# Substitutions in a nanobody directed at ribosomal protein L7Ae

A tyrosine on a β-strand, beside a helix bearing valine and lysine side chains, was the most distinctive residue of the site studied on ribosomal protein L7Ae from *Lutispora thermophila*. All structures and effects on binding described here came from computation, not experiment.

Target sequence: MLGMAYKAGQVVTGEDTTRNAIRKNRVKLLIIAEDASDNTKKRFINSSVYYNVPYVICLTKIEMSRSLGQKIRSVAGIIDEGIAKYLMNLVENCV

Starting nanobody: EVQLVESGGGLVQPGGSLRLSCAASGRGVSRLNMGWFRQAPGQEREFVALIFSRGDSTDYSDSAKGRFTISRDNAKNTVYLQMNSLKPEDTGVYFCAAWHERSLIDRYWGQGTQVTVSS

In silico complex, binder last:
């Protein structure tokens, strides 16, 4: 799901790109990798709270990269509200 | 379940100070991130300050930086917001919020405490 959503422009990745998308109210759900650095986690949690964007800490960087078909990434921002709601209902295994 | 009880709100003149308290009770409250949000009439609720569960890091909105200080007393499971140099623009209902560090999908909210800054 994430890989197809990424190719359709419904997911952003990369710290700078995702941070900018959060500031522009484009991100409906922020996924932060479980093994992201403490600084990365705090930075994105701060942005999430500031801009009122839900977040979950879920997936390792490797799992995220496999899902996206991309290089190892610490964060992913879900742009589509429908996909975000679907994923939020599925993340009980991450909590 | 987690319960949050705010106190310390009131009426103050511009330039004055108030200290808000949020007492947390329930299972696992020492492991929650906590923060303060505020809502003026006709406005959306906005972020003011947060403190991480370990008490090692804080963050503030631009309007709060330099005037407000969030702190945490782990022995009392209480979070404080020291508000100095208050302005009429700070008027609103101040809500305490708490959430597990791994997810901000759902938050626990307090009932809110009114802060009014007026001459």
């Amino acid at each position: 799901m994430l890989g197809m959503a990424y190719k359709a422009g419904q997911v952003v990745t990369g710290e700078d790109t995702t941070r900018n998308a959060i500031r522009k109210n484009r991100v409906k759900l922020l996924i932060i990798a479980e093994d992201a650095s403490d600084n990365t986690k705090k930075r994105f949690i701060n942005s999430s709270v500031y801009y009122n964007v839900p977040y979950v800490i879920c997936l390792t960087k490797i799992e995220m990269s496999r899902s996206l078909g991309q290089k190892i990434r610490s964060v992913a921002g879900i742009i589509d509200e429908g996909i975000a709601k679907y994923l939020m209902n599925l993340v009980e295994n991450c909590v | 379940e987690v319960q949050l009880v705010e106190s310390g709100g009131g009426l103050v003149q511009p330039g004055g100070s108030l200290r808000l308290s949020c007492a947390a009770s329930g299972r696992g409250v020492s492991r929650l991130n906590m923060g303060w949000f505020r809502q003026a009439p006709g406005q959306e609720r906005e972020f003011v300050a947060l403190i991480f569960s370990r008490g090692d890091s804080t963050d503030y909105s631009d309007s709060a930086k330099g005037r407000f200080t969030i702190s945490r007393d782990n022995a009392k499971n209480t979070v404080y917001l020291q508000m100095n140099s208050l302005k009429p623009e700070d008027t609103g209902v101040y809500f305490c919020a708490a959430w597990h560090e791994r997810s901000l999908i759902d938050r626990y909210w307090g009932q809110g405490t009114q802060v009014t800054v007026s001459s």

Each chain was numbered sequentially, without an antibody numbering scheme. All substitutions were made in the binder, each time on the best design so far, termed the working design.

## D56P and R107Q

With D56P and R107Q, the modelled complex seemed far more loosely bound. Binder Asp56 had formed a salt bridge with target Lys42, and Arg107 a hydrogen bond with target Asn52. Proline could not supply that charge and may have strained CDR2, but no reliable pose emerged to test this.

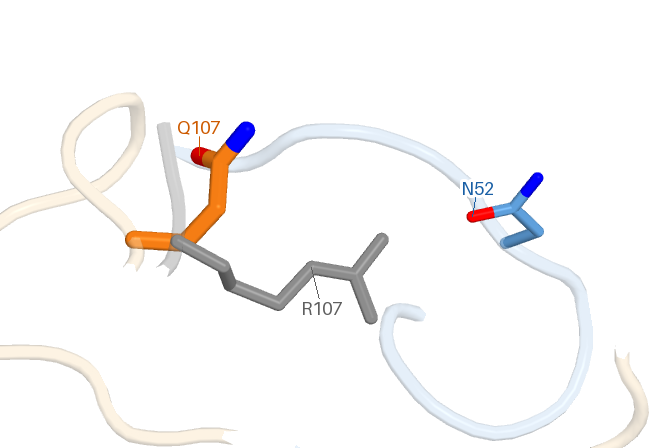
R107Q near target Asn52, overlaid on the earlier pose, with the old side chain gray, the new orange and target residues blue. The close-ups each come from a single predicted structure, whose polar contacts are dashed; the text goes by what most predictions agree on, which may be fewer bonds.

## S57Y, E101R, R102Y and S103N

The binder was changed by S57Y, E101R, R102Y and S103N, and severe impairment of binding was predicted. Its Arg102 had paired with target Glu34 and hydrogen-bonded to the backbone of target Ile57 and Cys94. Losing that arginine was a plausible cause, although the variant could not be placed confidently.

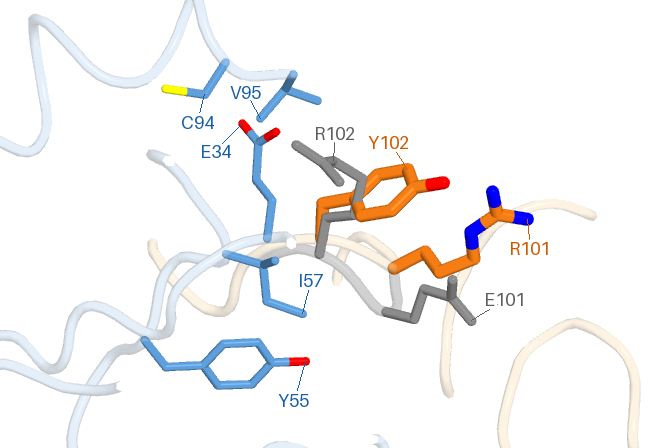
R102Y and E101R beside target Glu34, Tyr55, Ile57 and Cys94.

## L50N and S103A

Predicted binding after L50N and S103A was essentially unchanged. Binder Leu50 had rested against target Val49, whereas asparagine only grazed target Asn46, which binder Phe52 no longer packed against. Binder Ala103 settled against target Val56, perhaps offsetting these losses.

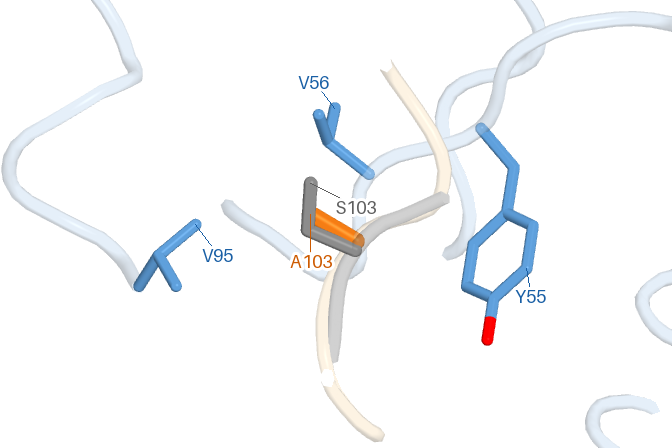
S103A beside target Tyr55, Val56 and Val95.

## L104H and I105Y

Carrying L104H and I105Y, the binder was impaired in predicted binding. Its Leu104 had lain against target Val49 and Tyr55, and its Ile105 against target Val56 and Met88. Rigid, more polar rings may have fitted these hydrophobic surfaces poorly, though their placement remained uncertain.

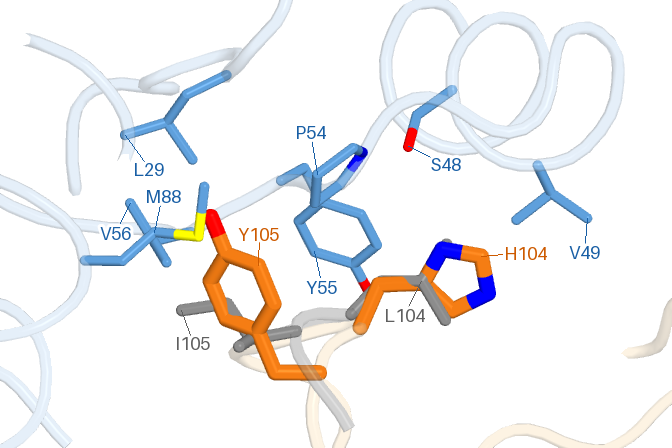
L104H and I105Y near target Val49, Tyr55, Val56 and Met88.

## N33D, F52S, E101Y and I105L

The N33D, F52S, E101Y and I105L variant was predicted to bind far less strongly than the working design. Binder Phe52 had covered target Lys42, Ile45 and Asn46, a stretch of helix too broad for serine. Without a dependable pose, however, no single substitution could be held responsible.

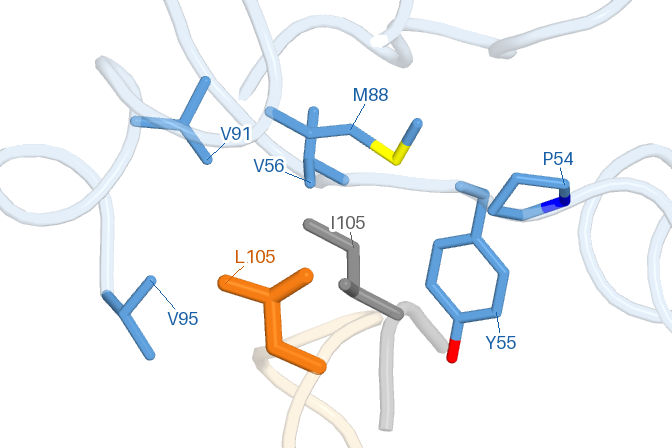
I105L overlaid on the earlier pose near target Val56, Met88 and Val91.

## L50F, D59E, H100S and L104R

Versus the working design, L50F, D59E, H100S and L104R bound about equally well in the model. Binder Arg104 kept leucine's contacts and added hydrogen bonds to target Ser48 and Val53, while binder Ser100 made a backbone hydrogen bond with target Tyr55. Binder Phe50 spread onto target Ile45 and Asn46; Glu59 stayed against Asn46, but Phe52 left it. The added contacts brought no net predicted gain.

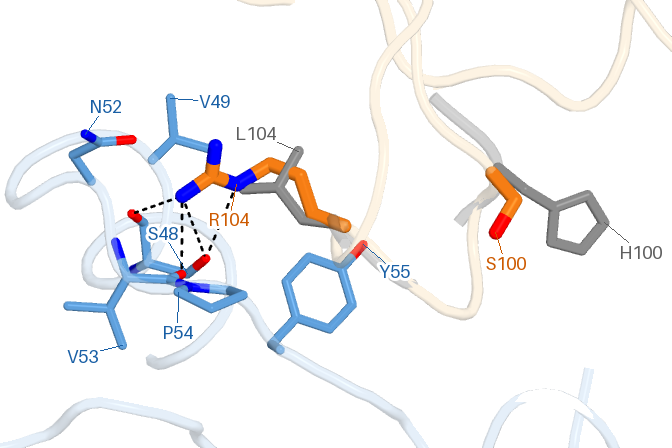
L104R and H100S beside target Ser48, Val49, Val53 and Tyr55.

## N33G, R54E, E101T and L104W

With N33G, R54E, E101T and L104W, the computed complex seemed more loosely bound. Binder Asn33 and Arg54 had made little or no contact, whereas Glu101 and Leu104 had both hydrogen-bonded to target Tyr55 through the backbone. Tryptophan may have crowded this pairing, but no trustworthy pose was obtained.

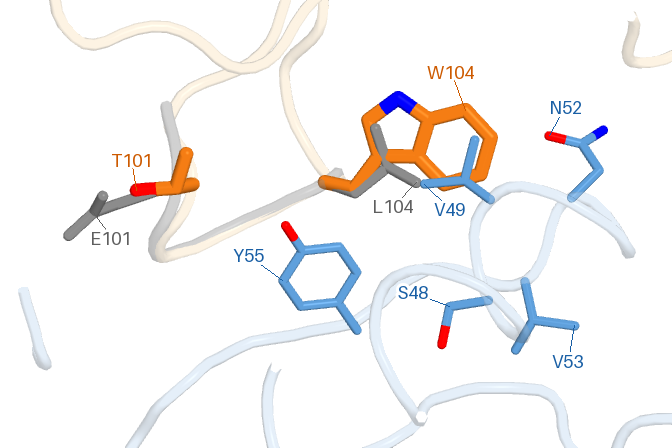
L104W and E101T near target Ser48, Val49 and Tyr55.

## W99Y and L104Y

Introducing W99Y and L104Y led to a large predicted impairment. Binder Trp99 and Leu104 had both leaned on target Val49 and Tyr55, with tryptophan also hydrogen-bonding to the latter. The tyrosines probably disturbed this shared hydrophobic cluster, although the resulting arrangement was unresolved.

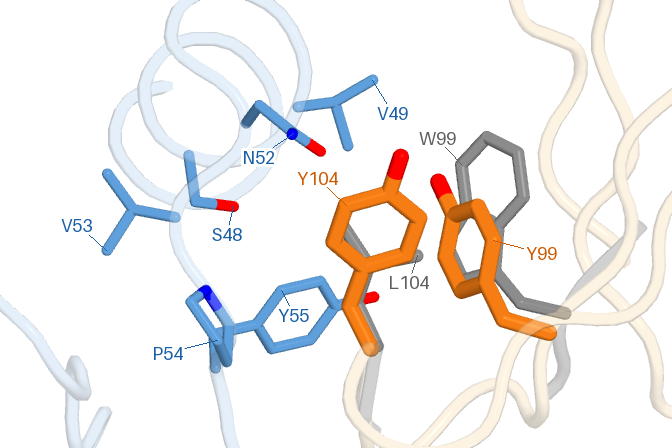
L104Y and W99Y near target Val49, Pro54 and Tyr55.

## L50F and D56N

Modelled binding after L50F and D56N remained about the same. Binder Phe50 again reached target Ile45, Asn46 and Val49, while Phe52 lost its packing on Asn46. Neutral Asn56 gave up the binder's salt bridge to target Lys42, so that bridge was either dispensable or compensated.

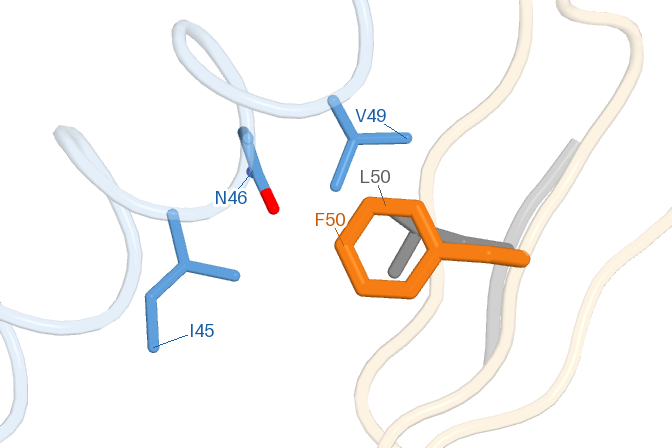
L50F beside target Ile45, Asn46 and Val49.

## L104M and I105L

Carrying L104M and I105L, the binder was greatly improved in predicted binding. Its Met104 preserved the packing on target Val49 and Tyr55 and the backbone pairing with Tyr55, while its Leu105 met target Val56 but not Met88. These contacts did not explain the gain, though flexible methionine may have fitted more comfortably. This became the working design.

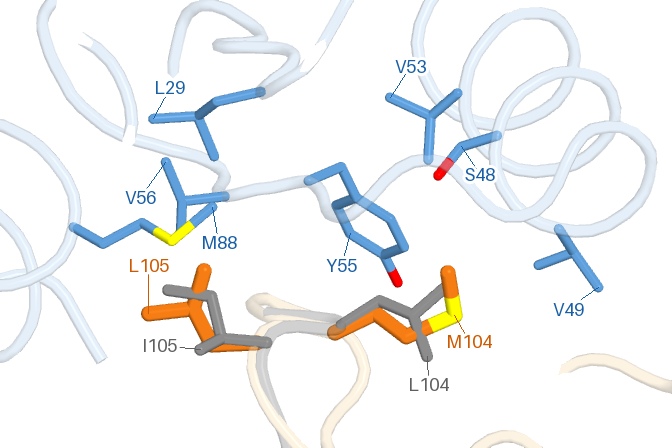
L104M and I105L beside target Val49, Tyr55, Val56 and Met88.

## G55D and D106H

The G55D and D106H variant was expected to bind more strongly than the working design. Binder Asp55 formed a salt bridge with target Lys42 where glycine had made no lasting contact; binder His106, like the aspartate before it, made none. The new charge pair plausibly outweighed the packing lost by binder Phe52 on target Asn46 and binder Ser57 on Lys42. Both substitutions were carried forward.

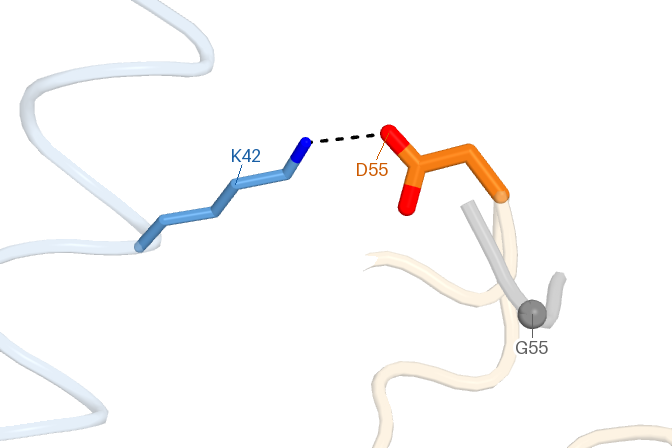
G55D beside target Lys42, with the old binder overlaid on the new pose.

## L50K and E101Y

Versus the working design, L50K and E101Y bound far worse in the prediction. Binder Leu50 had contacted target Val49, and Glu101 had hydrogen-bonded to target Tyr55 through the backbone. The pair made the binder more positive near a lysine-bearing helix, a possible liability, but yielded no convincing pose.

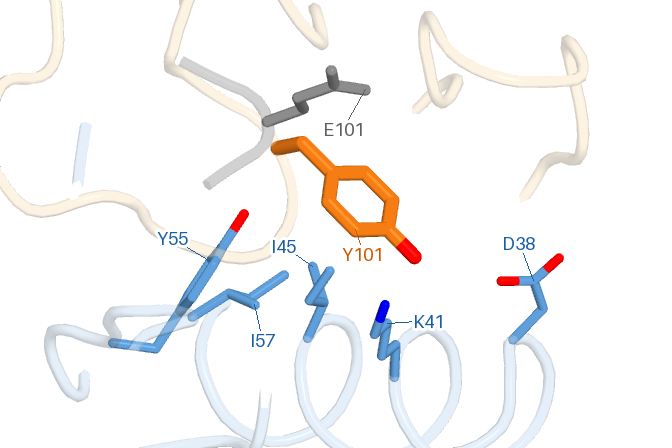
E101Y overlaid on the earlier pose near target Lys41, Ile45, Tyr55 and Ile57.

## R102W and S103W

With R102W and S103W, the modelled complex seemed much more loosely bound. Binder Trp102 retained backbone pairing with target Ile57 but lost arginine's salt bridge to target Glu34 and its other bonds to the Ile57 and Cys94 backbone. Binder Trp103 added packing on target Val56, and Leu105 on target Val91, apparently too little to replace that polar network.

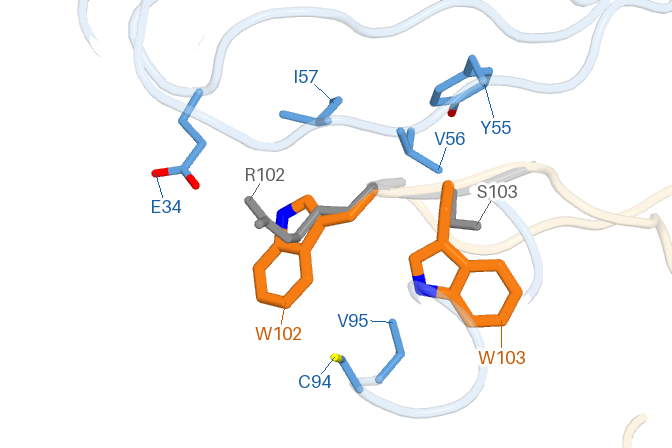
R102W and S103W beside target Glu34, Val56, Ile57, Cys94 and Val95.

## L50K, R54I, S57E and E101Y

The binder was changed by L50K, R54I, S57E and E101Y, and enhanced binding was predicted. Its Tyr101 kept the backbone bond and added packing on target Ile45 and Ile57. Its Lys50 stayed against target Val49 and hydrogen-bonded to target Asn46, as binder Asp59 ceased to do. Binder Glu57 turned serine's hydrogen bond with target Lys42 into a salt bridge, Ile54 surrendered arginine's bridge to target Asp38, and His106 gained a hydrogen bond to target Glu92.

Because L50K and E101Y alone had fared badly on the same background, the reversal depended on R54I, S57E or both, perhaps through restored charge balance. All four entered the working design.

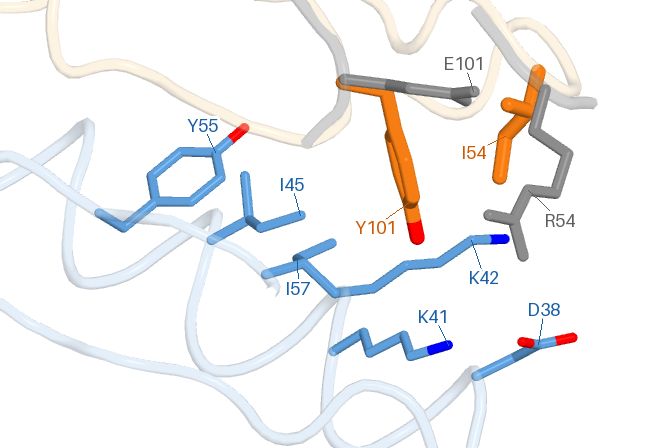
E101Y and R54I beside target Asp38, Lys42, Ile45 and Ile57.

## Y101D and H106R

Predicted binding after Y101D and H106R was sharply reduced. Binder Asp101 kept the backbone bond to target Tyr55 but no longer covered target Ile45 and Ile57, and binder Phe37, Lys50 and Phe52 each lost some packing on the helix. These losses apparently outweighed a salt bridge from binder Arg106 to target Glu92 and extra packing elsewhere in CDR3.

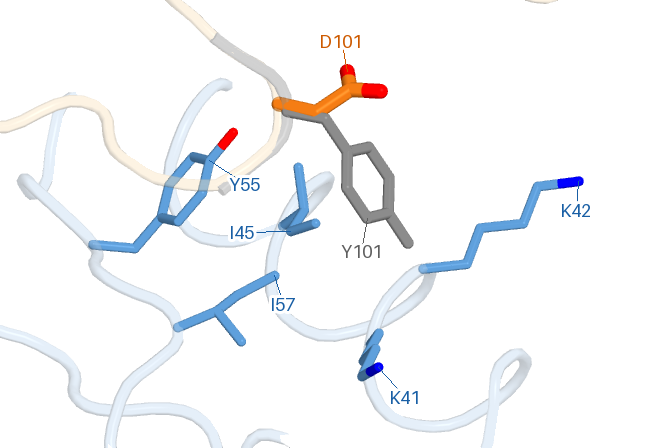
Y101D near target Ile45, Tyr55 and Ile57.

## D55G, E57S, M104L and H106W

Carrying D55G, E57S, M104L and H106W, the binder was severely impaired in computed binding. It lost the acids that had paired with target Lys42, the methionine against target Val49 and Tyr55, and the histidine bonded to target Glu92. With no credible pose, their contributions could not be separated.

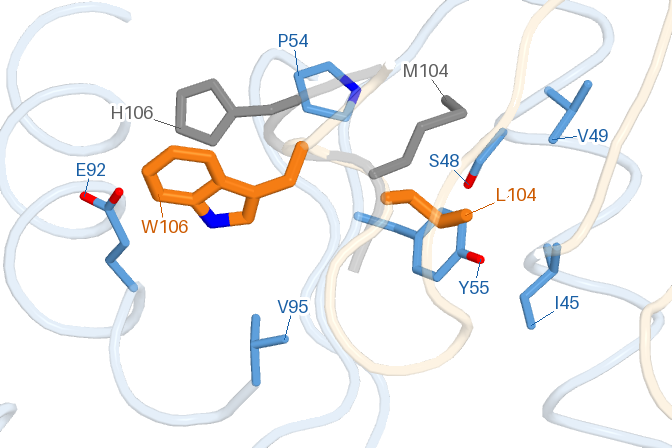
M104L and H106W overlaid on the earlier pose near target Val49, Tyr55 and Glu92.

## What the predictions favored

The best design combined L50K, R54I, G55D, S57E, E101Y, L104M, I105L and D106H. Its interface was modelled confidently, and its predicted binding far exceeded that of the starting nanobody.

Final sequence: EVQLVESGGGLVQPGGSLRLSCAASGRGVSRLNMGWFRQAPGQEREFVAKIFSIDDETDYSDSAKGRFTISRDNAKNTVYLQMNSLKPEDTGVYFCAAWHYRSMLHRYWGQGTQVTVSS

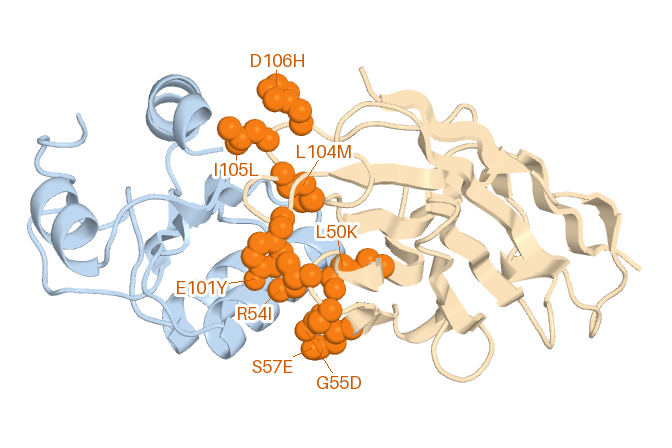
The final complex, with the target pale blue, the binder pale orange and substituted side chains as orange spheres.

The predictions favored a CDR3 whose backbone paired with target Tyr55 and Ile57, with binder Arg102 reaching target Glu34. Around target Val49, they favored binder Phe37, Phe47 and Trp99, with a flexible, non-aromatic side chain at 104, methionine in the best design. Along the helix, they favored binder Phe52 and acids at 55 and 57 facing target Lys42. Binder Tyr101 suited target Ile45 and Ile57, but, with Lys50, only when Ile54 and Glu57 accompanied it.

Binder position 50 tolerated varied chemistry. The features to avoid, inferred from combined substitutions, were aromatic rings at 102 or 104, replacement of Trp99 or Phe52, aspartate at 101, and loss of the acids facing target Lys42.